Interface substitutions in a minibinder against a Gemmatimonadales tetratricopeptide repeat protein

The binder covers a surface of loops and helices on the tetratrico peptide repeat group 5 domain-containing protein from Gemmatimonadales, where nonpolar side chains lie among exposed backbone groups and acidic residues. It is 79 residues long and meets this surface with two helices.

Target sequence: MEAELRGNTDDHRLHGSLGIAYAGLGRKDDAVREAKLGVELMPVERNAFDGIYRVEDLARVYAMVGEHEAAIDQLDYLLSIPGQISVPLLRIDPTWDALSENPRFQALLAKYDQPSE

Starting binder sequence: SDYDDELEERFWNQLGLDLVRLLKKYLPDDDDDDDEKKKKLREKFREVVEDIAKRNGLKPMSDKEIDKFIDKAMKTYKQ

The two are predicted to dock like this:
Amino acid sequence: MEAELRGNTDDHRLHGSLGIAYAGLGRKDDAVREAKLGVELMPVERNAFDGIYRVEDLARVYAMVGEHEAAIDQLDYLLSIPGQISVPLLRIDPTWDALSENPRFQALLAKYDQPSE
Amino acid sequence: SDYDDELEERFWNQLGLDLVRLLKKYLPDDDDDDDEKKKKLREKFREVVEDIAKRNGLKPMSDKEIDKFIDKAMKTYKQ
């Protein structure tokens, strides 16, 4: 397992997935550590499209483990660049329901939900 | 921009998987008697598809192409 992870070109994806799995098990510190490692192994400046999914994994982990401000920080970043995260998706994905009462999250949705002129 | 045909295909594939995940969450038993709920989900998914294309500078999908993309997700989540 560990040797495969070290030699696998997809190990950033495995760490992102493990972070989410740990978050689902209530293992907060393990979840955050693994999701951060996924981002570190595939940072956005190295490969924007692969990297944005690792940042999304980290945002999900933060939301799941109750680190709401950290989750919002990641979502603000993701919304500022091209990618899969968008206001319509944030509204329908139940992952983010825990953030729905946070005024900063509502302001974030309003910031990026403006129609273009 | 780092966009090319391969990266665009990866975006659409990932969005398709996200839609399947949401369908399983919102329609776990595929209750065909809830046509209104399915209609609302299709409308929300259309909004997502249109927004993602705009945000990423991708060619806008026609209404037919969007319907086809959403239909694929709706067939897939039952499997």

Binder helix 1 runs from target Phe49 past Gln84 to Pro94, while helix 2 lies against target Leu79, Pro88 and the loop between them. Substitutions always refer to the binder. All structures and effects described here are computational predictions, not measurements.

1. R21K/R55F is expected to be a weaker binder than the starting design. Binder Arg21 originally forms a salt bridge with target Asp93, and binder Arg55 hydrogen-bonds to the target backbone at Leu79, Ile81 and Ile85. Phenylalanine cannot make those bonds, a plausible cost, although the variant has no reliable pose.

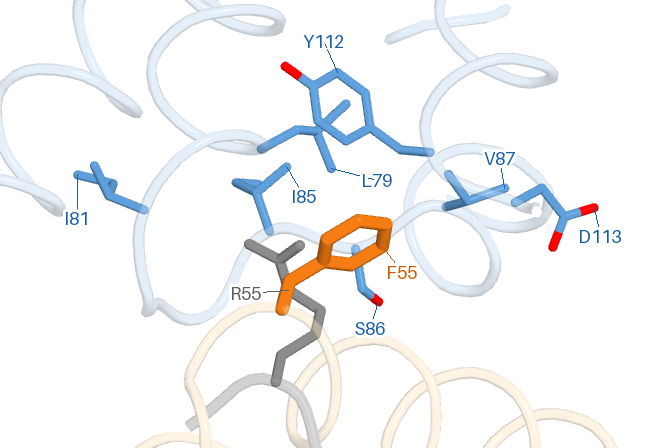
R55F overlaid on the earlier pose, with the old side chain gray, the new one orange, and target residues including Leu79, Ile81 and Ile85 blue. In every panel, a dashed line is a polar contact in that particular model; some don't hold up in repeat predictions, and the text doesn't count them.

2. With F11Y/R21H/V48I, predicted affinity is lower. The substitutions alter packing on target Phe49, Gly83 and Gln84 (position 11), the bridge to target Asp93 (21), and packing on target Pro88 and Leu89 (48). Histidine is mostly uncharged and may forfeit the bridge, but the new contacts are uncertain.

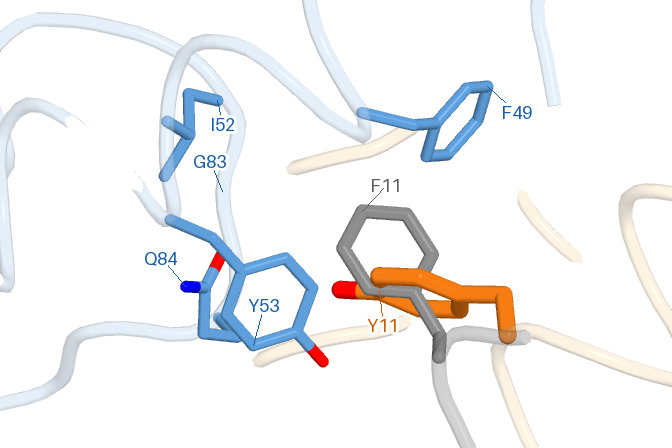
F11Y beside target Phe49, Tyr53 and Gln84.

3. D51E is computed to be unfavorable. Binder Asp51, on helix 2, rests against target Pro88, and glutamate carries the same charge one methylene farther out. The variant cannot be placed confidently, so contacts offer no explanation.

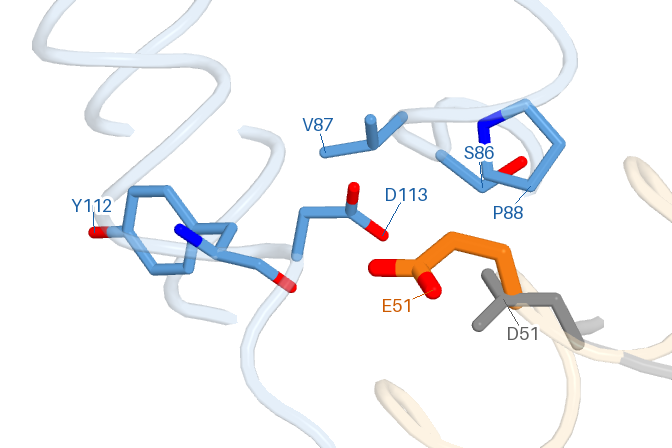
D51E overlaid on the earlier pose, near target Ser86 and Pro88.

4. D51L/I52N/R55Q is a poorer predicted binder, with an uncertain placement. The original helix 2 residues touch target Pro88, Gln84 and the loop backbone, respectively. Glutamine is shorter than arginine and neutral, so it may miss the backbone bonds, though either other substitution could contribute.

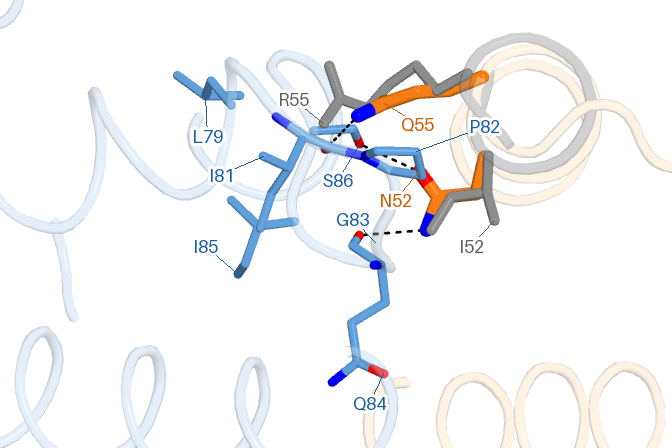
R55Q and I52N beside target Leu79, Ile81 and Gln84.

5. L7I/L22I/D51N is expected to be a much stronger binder and becomes the best design so far. Binder Ile7 and Asn51 keep their predecessors' contacts with target Phe49 and Pro88. Binder Ile22 retains target Ile92 and Asp93 and adds Pro94, while binder Phe11 loses target Phe49. The branched isoleucine at 22 may fit its patch better, but its effect is not isolated.

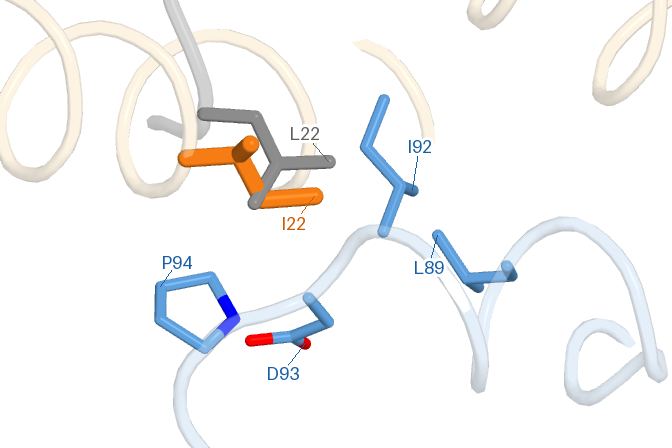
L22I beside target Ile92, Asp93 and Pro94.

6. Predicted affinity for F11L/N56G is much lower than for variant 5. Binder Phe11 had touched target Gln84, and binder Asn56 had contacted target Pro82 and hydrogen-bonded to the backbone of target Gly83. Glycine removes that side chain and may loosen helix 2, though no dependable pose is available to check this.

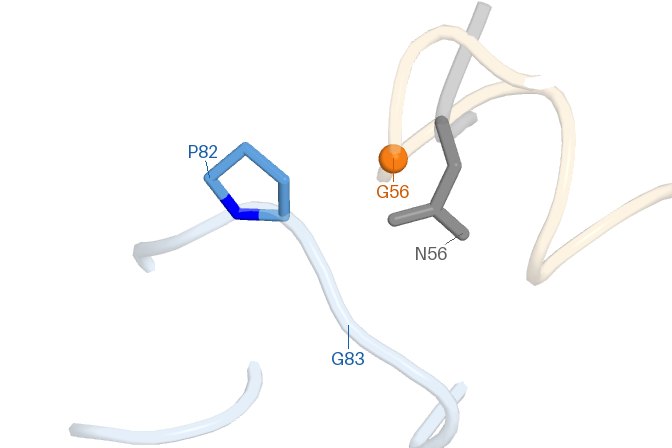
N56G overlaid on the earlier pose, near target Pro82 and Gly83.

7. L15F is expected to hurt. Binder Leu15, on helix 1, only grazes target Gln84, whereas phenylalanine reaches target Leu89. Target Ile92 gains contact with binder Val48 but loses binder Ile22, and binder Arg55 stops packing against target Leu79. The bulky ring appears to disturb neighboring contacts.

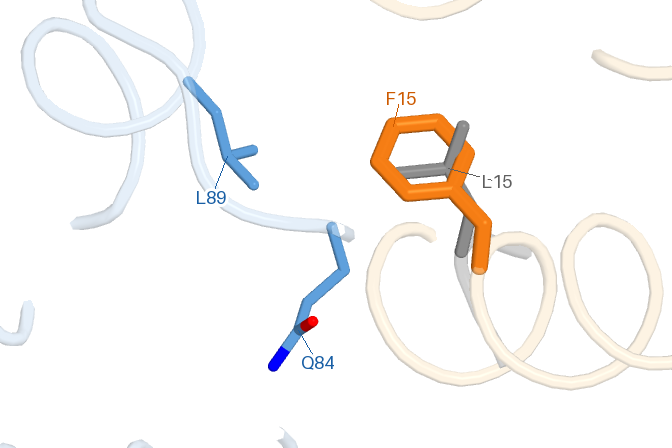
L15F beside target Gln84 and Leu89.

8. I52Q raises predicted affinity and is carried forward. Binder Ile52 makes only marginal contact with target Gln84 and Ser86, while glutamine hydrogen-bonds to the backbone of target Gln84. An amide able to pair with the exposed loop probably suits this helix 2 position better than a loosely fitting hydrocarbon.

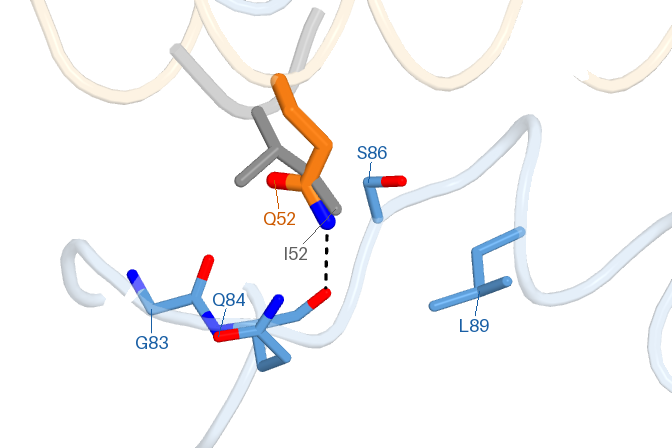
I52Q beside target Gly83, Gln84 and Ser86.

9. Y26F/V48L is a far poorer predicted binder than variant 8. Without the tyrosine hydroxyl, binder position 26 loses its hydrogen bond to the backbone of target Ile92, and it scarcely reaches target Pro94. Binder Leu48 still contacts target Pro88 and Leu89, but binder Ile22 and Glu47 lose target Pro94 and Pro88, respectively. Both the missing bond and the added bulk may matter.

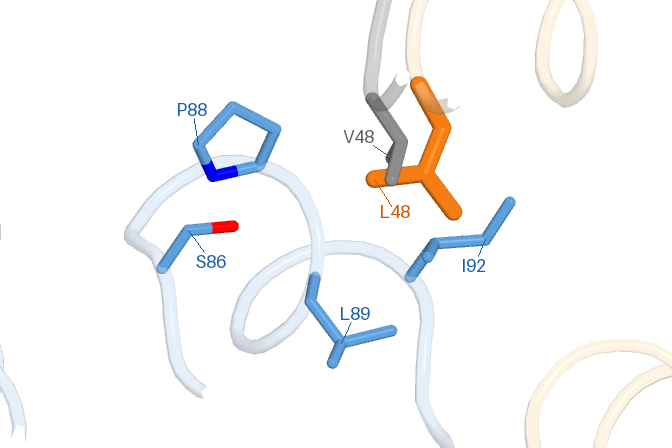
V48L beside target Pro88, Leu89 and Ile92.

10. Y26S/R55F is computed to be unfavorable. Binder Ser26 loses the bond to target Ile92 and only brushes target Pro94. Binder Phe55 holds no consistent contact, whereas arginine had bonded to the target backbone at Leu78, Leu79, Ile81 and Ile85. Each helix thus seems to lose a polar anchor.

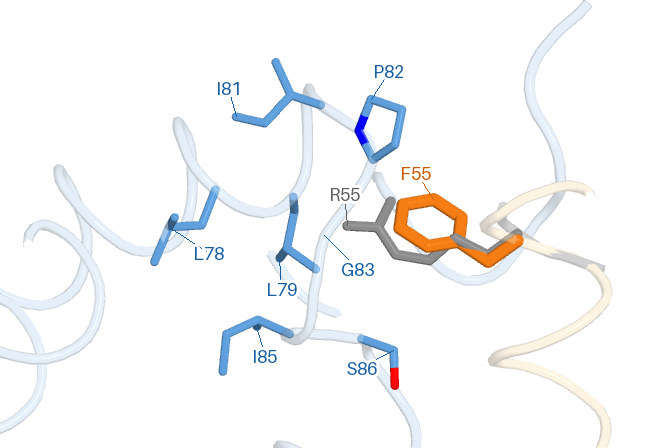
R55F beside target Leu78, Leu79, Ile81 and Ile85.

11. V48A/R55P is expected to be a much weaker binder, and its pose is unresolved. Alanine offers less surface than valine to target Pro88 and Leu89. Proline cannot replace the hydrogen bonds of arginine and may also distort helix 2.

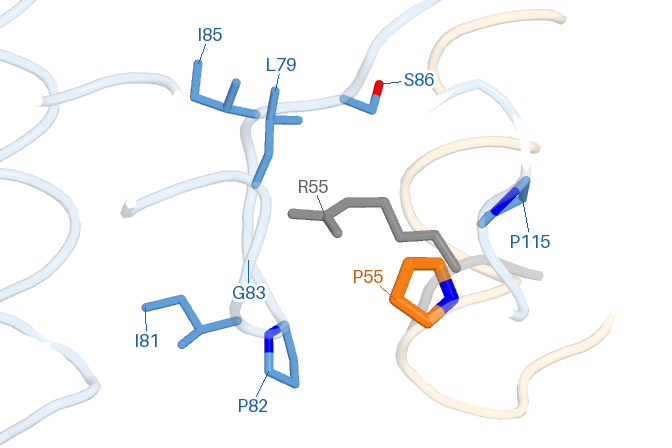
R55P overlaid on the earlier pose, near target Leu79, Ile81 and Ile85.

12. R10A/F11L/V48N lowers predicted affinity sharply. It removes the arginine that bridges to target Asp50, changes the residue bonded to the backbone of target Gln84, and puts a polar amide where valine met target Pro88 and Leu89. Lost charge pairing and poorer nonpolar packing are plausible causes, but the modelled complex is unreliable.

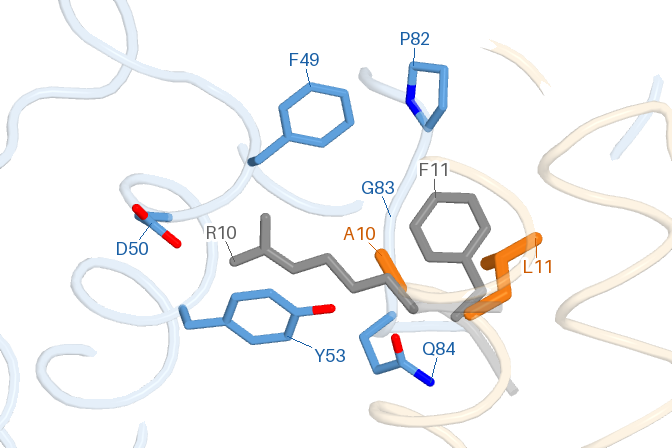
R10A and F11L overlaid on the earlier pose, near target Phe49, Asp50 and Gln84.

13. R10I/L15I is expected to hurt. Binder Ile10 preserves packing on target Phe49 but not the salt bridge to target Asp50. Binder Ile15 gains firmer contact with target Gln84, yet binder Phe11 loses its backbone bond there and binder Ile22 loses target Pro94. These losses apparently outweigh the added packing.

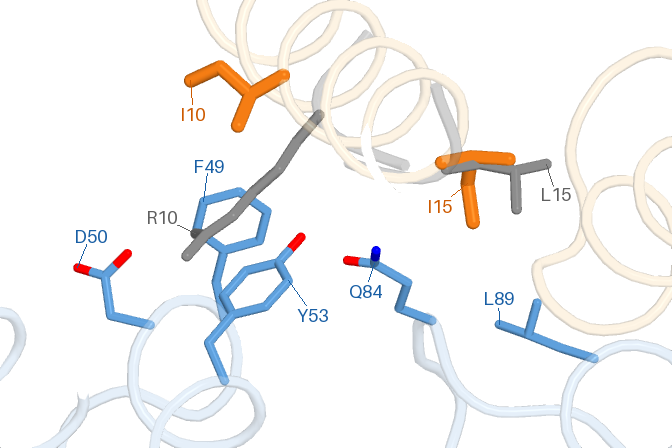
R10I and L15I beside target Phe49, Asp50 and Gln84.

14. I7Y/F11I is a better predicted binder and replaces variant 8 as the best design so far. Binder Tyr7 lies against target Phe49, as isoleucine did. Binder Ile11 keeps the backbone bond to target Gln84 and adds packing on target Gly83 and Gln84. Moving the aromatic ring one turn along helix 1 may suit both patches, though the two effects cannot be separated.

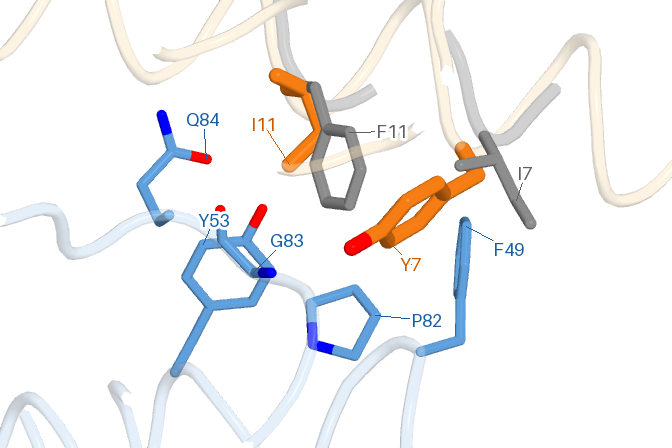
F11I and I7Y beside target Phe49, Gly83 and Gln84.

15. With Y26R/N51E, predicted affinity is higher, and both substitutions are kept. Binder Arg26 preserves the backbone bond to target Ile92 and the packing on target Pro94, and adds a salt bridge to target Asp97. Binder Glu51 contacts target Ser86 as well as Pro88, while binder Ile11 and Glu47 lose target Gly83 and Pro88, respectively. The new bridge is a likely contributor. Glutamate at 51 was unfavorable in variant 3, so it may depend on its surroundings or simply be offset here.

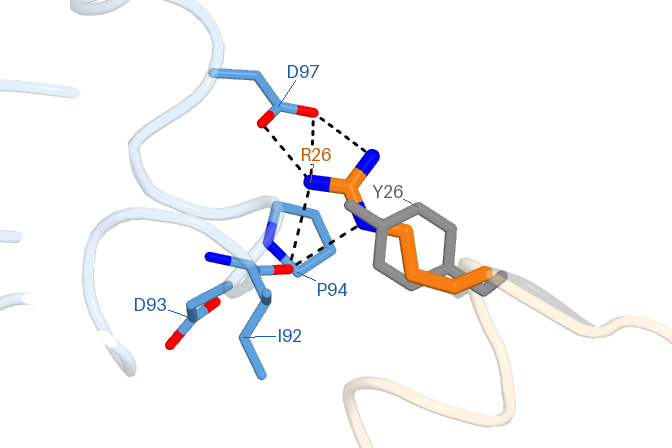
Y26R beside target Ile92, Pro94 and Asp97.

16. L15M/D18E leaves predicted affinity essentially unchanged and is not kept. Both helix 1 positions go from glancing contact to packing on target Gln84. Binder Glu18 bridges to target Arg60 but also approaches the like charges of target Glu56 and Asp93. Elsewhere, binder Gln14 and Glu47 gain contacts while binder Tyr3 and Arg10 lose some, so gains and losses may cancel.

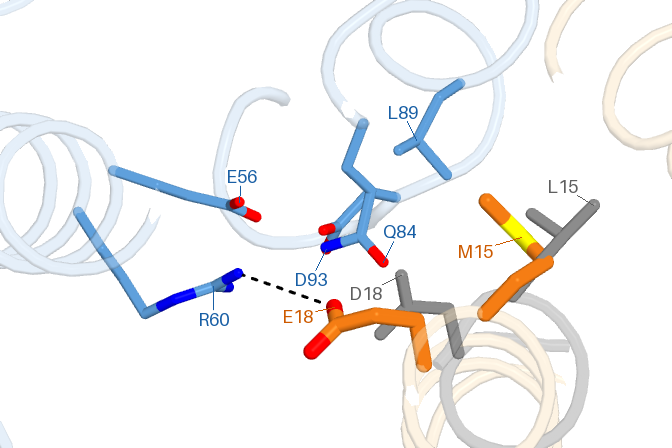
D18E and L15M beside target Glu56, Arg60, Gln84 and Asp93.

17. I11H/R26W is expected to be a weaker binder than variant 15. Binder His11 trades the backbone bond to target Gln84 for packing on target Phe49. Binder Trp26 still engages target Ile92 and Pro94 but has no charge to pair with target Asp97. Binder Gln14 and Gln52 gain contacts, binder Tyr3 and Arg10 lose some, and binder Asp18 nears the acidic target Glu56. The lost polar interactions may account for the decline.

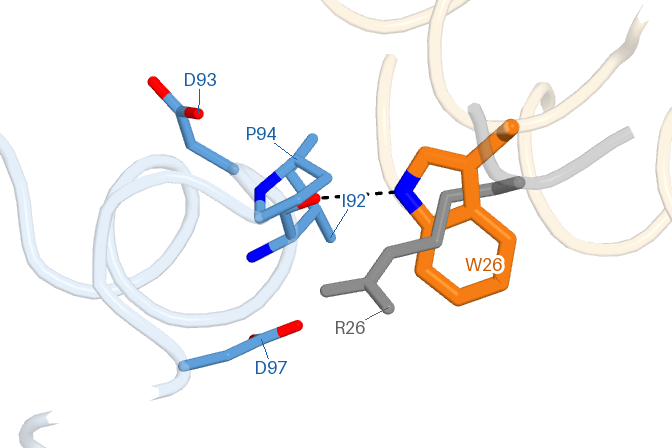
R26W beside target Ile92, Pro94 and Asp97.

The best design overall is variant 15, which differs from the start by L7Y/F11I/L22I/Y26R/D51E/I52Q. Its predicted affinity is much higher, and its interface is modelled with confidence.

Final binder sequence: SDYDDEYEERIWNQLGLDLVRILKKRLPDDDDDDDEKKKKLREKFREVVEEQAKRNGLKPMSDKEIDKFIDKAMKTYKQ

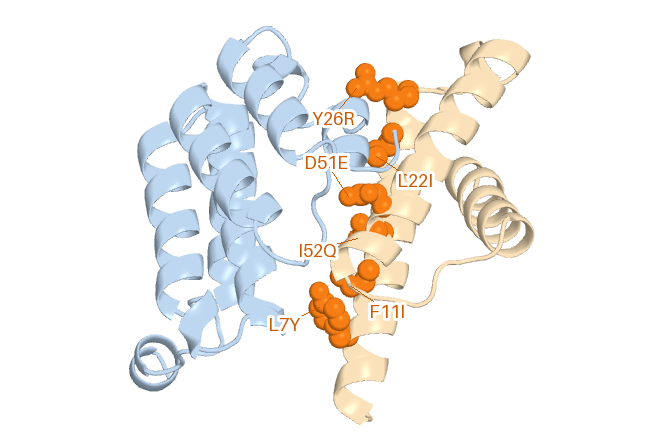
The final complex, with the target pale blue, the binder pale orange, and side chains that differ from the start as orange spheres.

Against this target, the predictions favor hydrogen bonds to exposed backbone, supplied on binder helix 2 by Gln52, Arg55 and Asn56. Of these, only Gln52 is supported by a single substitution. On helix 1 they favor arginines at 10 and 26, paired with target Asp50 and Asp97, while binder Arg21 keeps its bridge to target Asp93. The favored packing comes from an aromatic residue at 7 against target Phe49, and from compact branched side chains at 11 by the target loop, at 22 on target Ile92 and Pro94, and at 48 on target Pro88 and Leu89.

The predictions disfavor phenylalanine at binder position 15, as well as combinations that replace binder Arg10, Val48 or Arg55 or remove the backbone bonds made from positions 26 and 56. An added contact is not expected to help reliably when it displaces others or brings like charges together.